# Fitting a minibinder to a Nonomuraea NUDIX hydrolase

How do you cover a surface that is oily in the middle and polar around the edge? This site, on a NUDIX hydrolase from Nonomuraea, has nonpolar side chains spread across several strands, bordered by loops with acidic residues and open backbone groups. A partner has to bury the former without leaving the latter unsatisfied.

Here is the target: MSTPEPFRPHVGVHLILIEAGRVLLLLRANTGFADGSWSVPGGCLDASETLPEGAAREAREELGIVIDPADLTFAGLCHHADPDGQARIGVFFAATRWVGEPVNAEPAKCDKIDWFALDDLPDDVVTYIRTGIDAYQHDQAFSLDGWQAQHIA

And here is the starting minibinder, 74 residues long: SSSSRQSVEYEQKGRRVERPLSPSLSEIDPELLEEAIEILEYQIERFPDQDDEFVQAFRKMIEAFRRMIEELRS

Every structure and outcome we discuss is a computer prediction, and none has been measured. At each step, a script mutates the running best, and we compare the variant with it.

## 1. L21H

We begin with L21H in a binder loop, and it is predicted to be very harmful. The leucine only grazes target Q140, yet with histidine the model cannot place the binder reliably. So small a contact does not explain the loss. We keep the starting design.

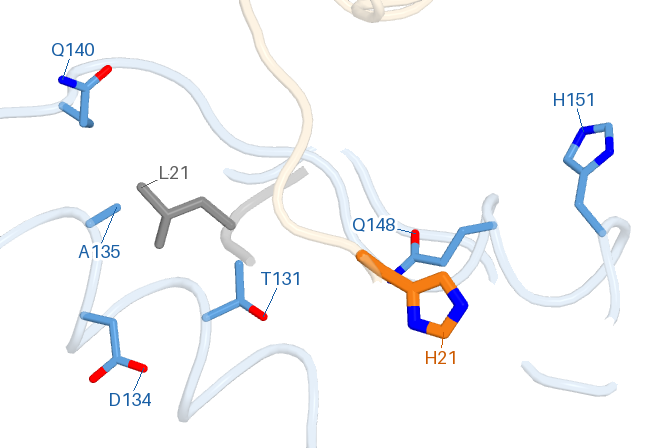
L21H near target Q140, with the variant laid onto the earlier pose, the old side chain gray, the new one orange and target residues blue. These views use one predicted model apiece and draw its polar contacts as dashes; the text counts only contacts that most of the models share.

## 2. P23V

With P23V, in the same binder loop, the modelled interaction gets much stronger. Proline has no consistent partner, whereas valine rests against target L144. Nearby, binder P20 now meets target Q140, and binder L21 meets target A141. Valine probably offers a useful nonpolar surface, and removing the proline ring may let the loop settle. This becomes the running best.

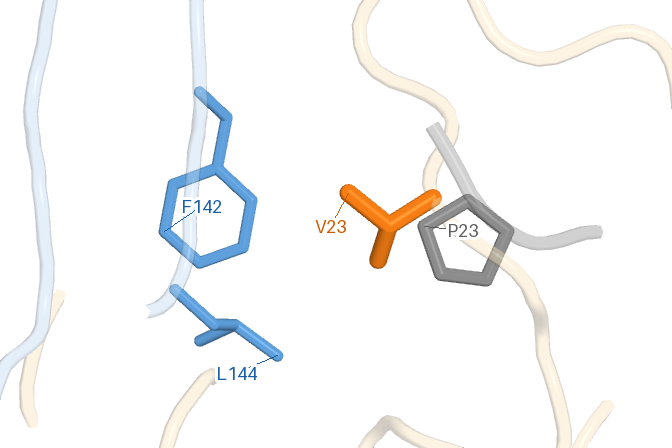
P23V beside target F142 and L144, with the old binder laid onto the new pose.

## 3. I28L

The loop mutation I28L is far inferior by the score. Isoleucine brushes target L144, and leucine only brushes L144 and F142. But the binder shifts: its L21 leaves target A141, and its Q43 loses contact with target T50 and a hydrogen bond to the L51 backbone. In this setting, moving one methyl branch seems enough to disturb distant contacts. Isoleucine stays.

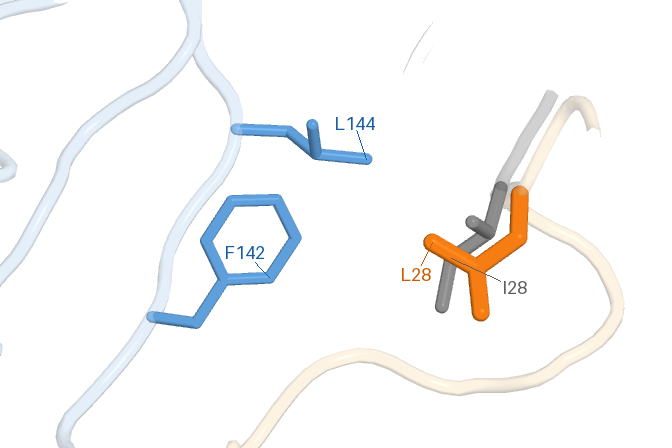
I28L with target F142 and L144.

## 4. Q43L

Q43L, in the binder's first helix, is predicted to be harmless, with no real gain. Glutamine hydrogen-bonds to the backbone of target E49 and L51 and lies against T50 and L51. Leucine gives up those bonds and packs against target V11 and L51, while other contacts come and go. Nonpolar burial apparently makes up for the polar bonds. The running best is unchanged.

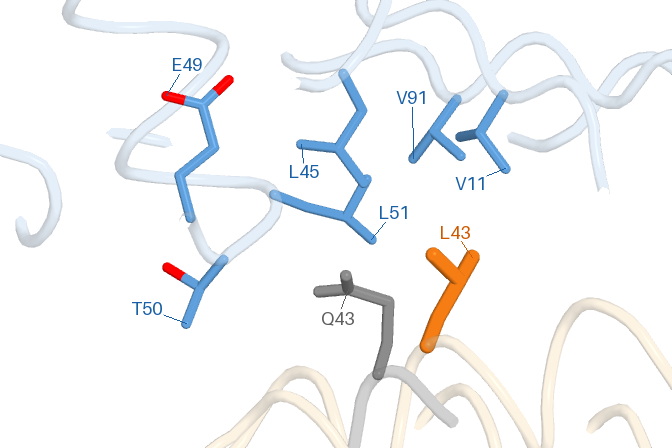
Q43L among target V11, E49, T50 and L51.

## 5. E35G, E38Y and F47H

Together, E35G, E38Y and F47H are predicted to destabilize the complex severely. In the first helix, glycine removes binder E35's hydrogen bond to target H79, and Y38 trades a faint contact with target F7 for packing on P6. In the next loop, binder H47 keeps target T50 but loses P52. Glycine may also loosen the helix, though we cannot apportion the blame. None is retained.

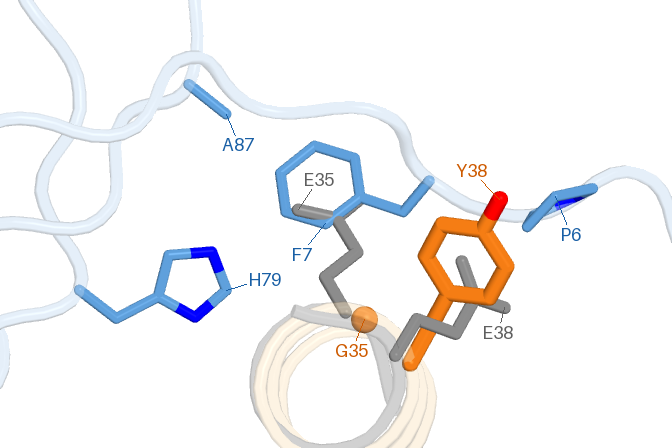
E38Y and E35G near target P6, F7 and H79.

## 6. F54W

F54W, in the binder's second helix, makes the modelled interaction much weaker. Both rings touch target P52, L72, T73, F74 and F93, so the change in contacts lies elsewhere. Binder K13 loses its bond to the target L72 backbone, and binder P20 and L21 lose target Q140 and A141, despite some new contacts. Perhaps the larger indole fits only by nudging the binder. We keep phenylalanine.

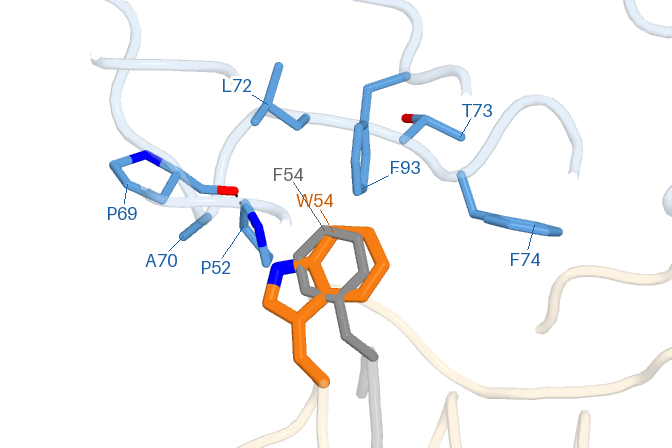
F54W among target P52, L72, T73, F74 and F93.

## 7. K13M, R19K and V23Q

The combination of K13M, R19K and V23Q is predicted to be very harmful, and no dependable pose emerges. Look at what it replaces. Binder K13, in a loop, hydrogen-bonds to the backbone of target A70 and L72. Binder R19, on the second strand, bonds to the backbone of target F74, A75 and Q140 and forms a salt bridge with D139. Binder V23 covers target L144.

Methionine cannot donate side-chain hydrogen bonds, lysine lacks arginine's spread of donors, and glutamine is polar. Any of these could matter, and all are discarded.

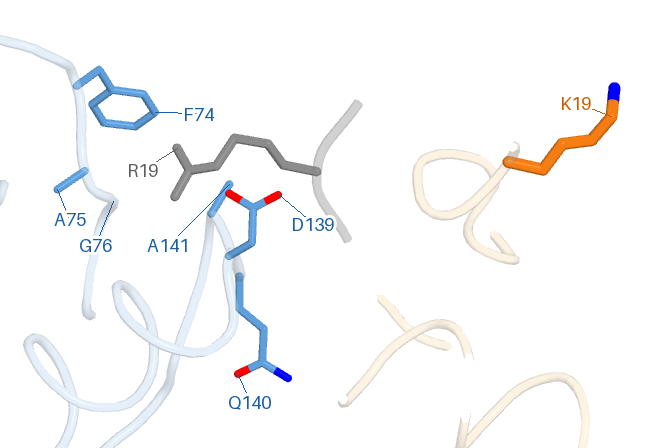
R19K near target F74, A75, D139 and Q140, with the variant laid onto the earlier pose.

## 8. S26D, E27Q and R46K

S26D, E27Q and R46K give a design that is superior by the score. In the binder loop, position 26 has no lasting contact either way, and 27 goes from packing on target A149 to skimming L144. In the first helix, arginine only grazes target A47 and T50, while lysine hydrogen-bonds to the A47 backbone. That bond might help, but nothing here isolates it. All three enter the running best.

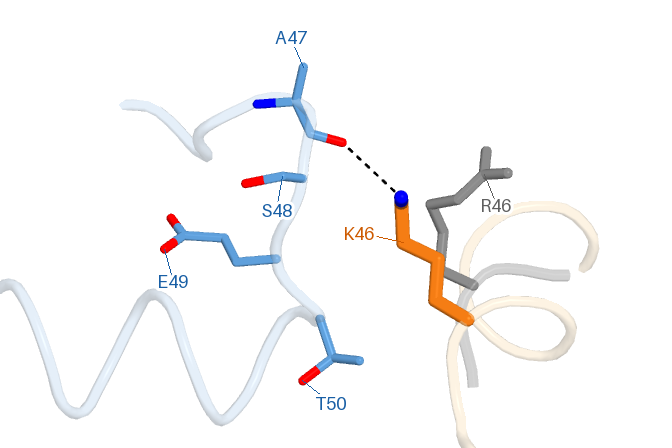
R46K beside target A47, S48, E49 and T50.

## 9. L32F, F47N and F58W

Next come L32F, F47N and F58W, which are predicted to destabilize the complex greatly. The binder no longer has a convincing placement. Before, its L32 in the first helix lies against target H79 and W147, its F47 covers target T50 and P52, and its F58 in the second helix meets target L51 and F74. Crowding at 32 or 58 is plausible, as is lost nonpolar cover at 47. We take none forward.

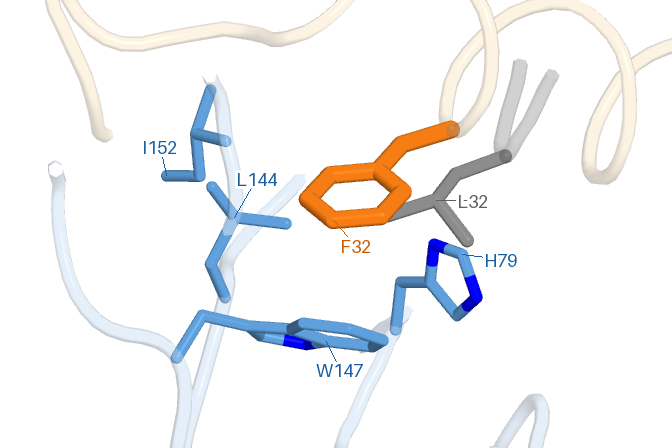
L32F with target H79, L144 and W147.

## 10. L33Y, Q43K and F47L

With L33Y, Q43K and F47L, the modelled interaction gets far weaker, and the pose is uncertain. Tyrosine replaces a first-helix leucine that rests on target F142. Lysine brings a charge where glutamine sits against target L51, and leucine removes the ring over target T50 and P52. Added bulk, buried charge and lost cover are all candidate explanations. The running best stands.

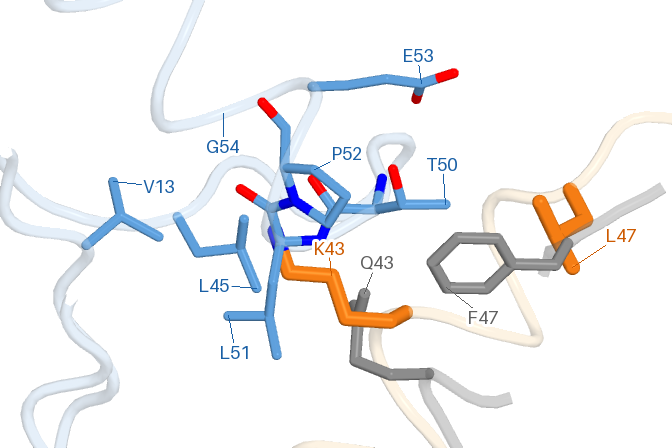
Q43K and F47L near target T50, L51 and P52, with the variant laid onto the earlier pose.

## 11. R19E

R19E alone is predicted to be severely harmful. Arginine's backbone hydrogen bonds and its salt bridge to target D139 disappear, and glutamate finds no stable partner. The binder moves, and its K13 lets go of target A70 and L72. A carboxylate cannot donate to backbone carbonyls and should repel D139, so arginine looks like an anchor for this region. It stays.

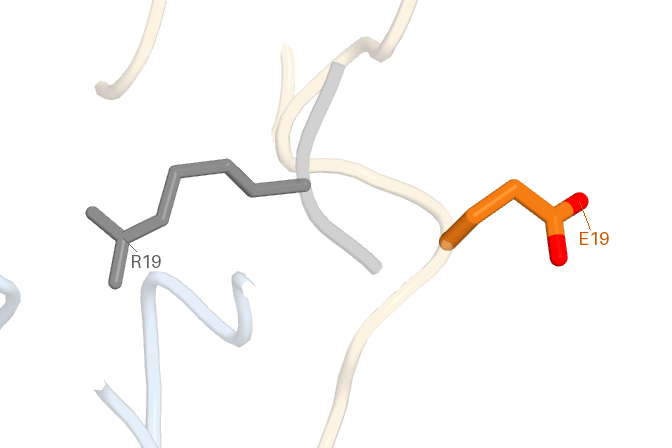
R19E, with the old binder laid onto the new pose and no target residue near enough to draw.

## 12. V8L, Y42L and K46Y

By the score, the variant with V8L, Y42L and K46Y is far inferior. On the binder's first strand, position 8 loses a slight touch on target A141, while helical position 42 swaps a faint contact with target A47 for one with R8. Binder Y46 lies against target S48 and E49 without lysine's bond to A47. Binder K13 and R19 also lose bonds to the target backbone, which these local changes do not readily explain. We drop the set.

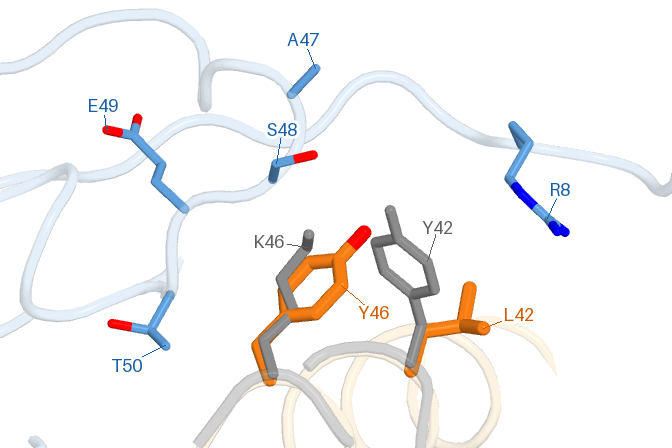
K46Y and Y42L near target R8, A47, S48 and E49.

## 13. R19A, S24E and I28F

R19A, S24E and I28F make the modelled interaction much weaker. Alanine retains only the contact with target A141, and position 24 stays clear of the target. Binder F28 touches target L144 but not F142, which binder V23 and L33 also lose. Given step 11, the missing arginine is a reasonable suspect, though the new ring may contribute. The running best remains.

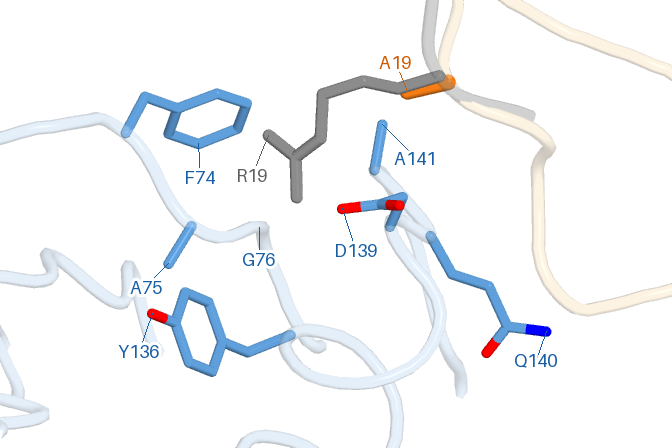
R19A near target F74, A75, D139, Q140 and A141.

## 14. I28L, D29S and I39F

The set I28L, D29S and I39F is predicted to stabilize the complex. In the first helix, binder I39 touches target V11 and I89, and phenylalanine extends that reach to L51, L77 and V91. Binder L28 keeps target L144 but loses F142, and the previously detached position 29 now brushes target Q150. Binder Q43 loses its bonds to the target backbone, while binder K46 gains one to target E49.

Better filling of the nonpolar patch is the likeliest explanation, although I39F is not tested alone. Notice that I28L, unfavorable in step 3, may be tolerated here or simply outweighed. All three join the running best.

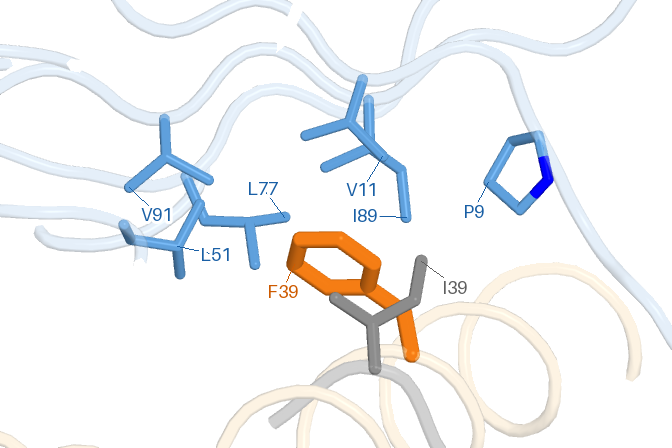
I39F among target V11, L51, L77, I89 and V91.

## 15. F65V

F65V, in the second helix, is predicted to be very harmful. Phenylalanine packs against target F142, and valine makes no lasting target contact. Binder M61 picks up F142, but that apparently cannot replace the ring's reach and area. We keep F65.

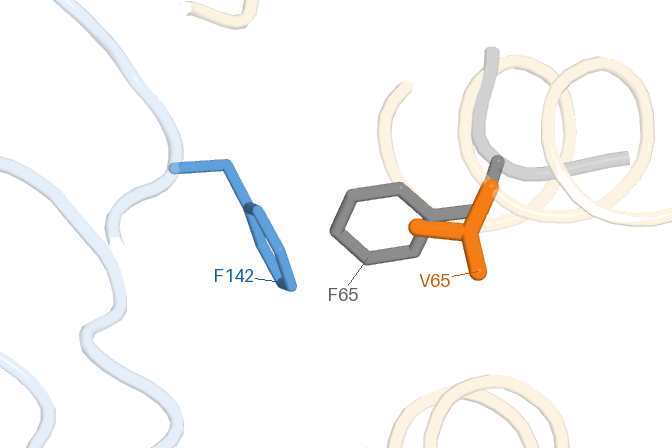
F65V with target F142.

## 16. K46R

Restoring arginine with K46R is predicted to be essentially neutral. Lysine hydrogen-bonds to the backbone of target A47 and E49 and touches T50. Arginine bonds to the backbone of target D46 and E49 and touches S48. This loop seems to accept either donor, which cautions against crediting lysine for step 8. K46 stays.

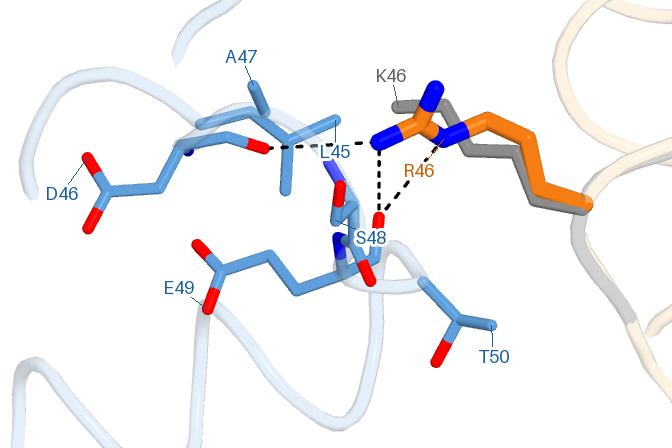
K46R beside target D46, A47, S48, E49 and T50.

## What this target asks of a binder

The best design overall comes from step 14. It carries P23V, S26D, E27Q, I28L, D29S, I39F and R46K, has a confidently modelled interface, and is far superior to the start by the score.

Its sequence is: SSSSRQSVEYEQKGRRVERPLSVSLDQLSPELLEEAIEFLEYQIEKFPDQDDEFVQAFRKMIEAFRRMIEELRS

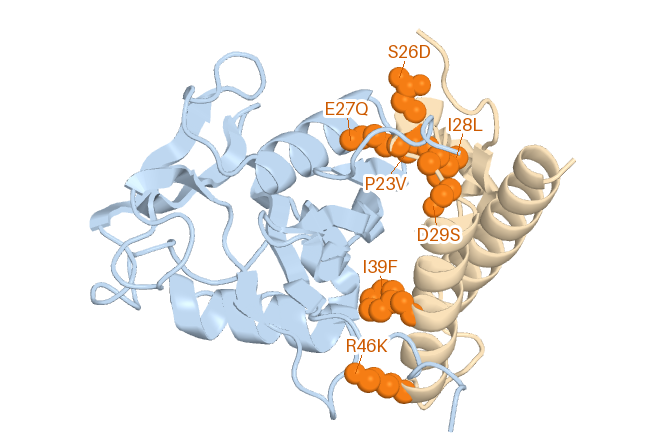
The final complex, with the target pale blue, the binder pale orange and side chains that differ from the start as orange spheres.

The predictions favor nonpolar side chains of well-matched size. Binder F39 covers the patch around target V11, L77 and I89, and binder F54 sits among target P52, F74 and F93. Binder F47, F58 and L32 extend that cover, though they are only mutated in groups. Along the target's stretch from A141 to L144, the models favor leucine at binder position 21, valine at 23 and phenylalanine at 65.

At the polar rim, they favor arginine at binder position 19, which pairs with target D139 and nearby backbone. Binder K13 and E35 add hydrogen bonds whose separate value is untested. There is some freedom at binder 43, where glutamine and leucine fare alike, and at 46, where lysine and arginine do.

In the binder, the predictions argue against an acid at 19, histidine at 21, a larger ring at 54 and a short side chain at 65. They also advise caution with leucine at 28, since even a conservative swap can move the whole binder.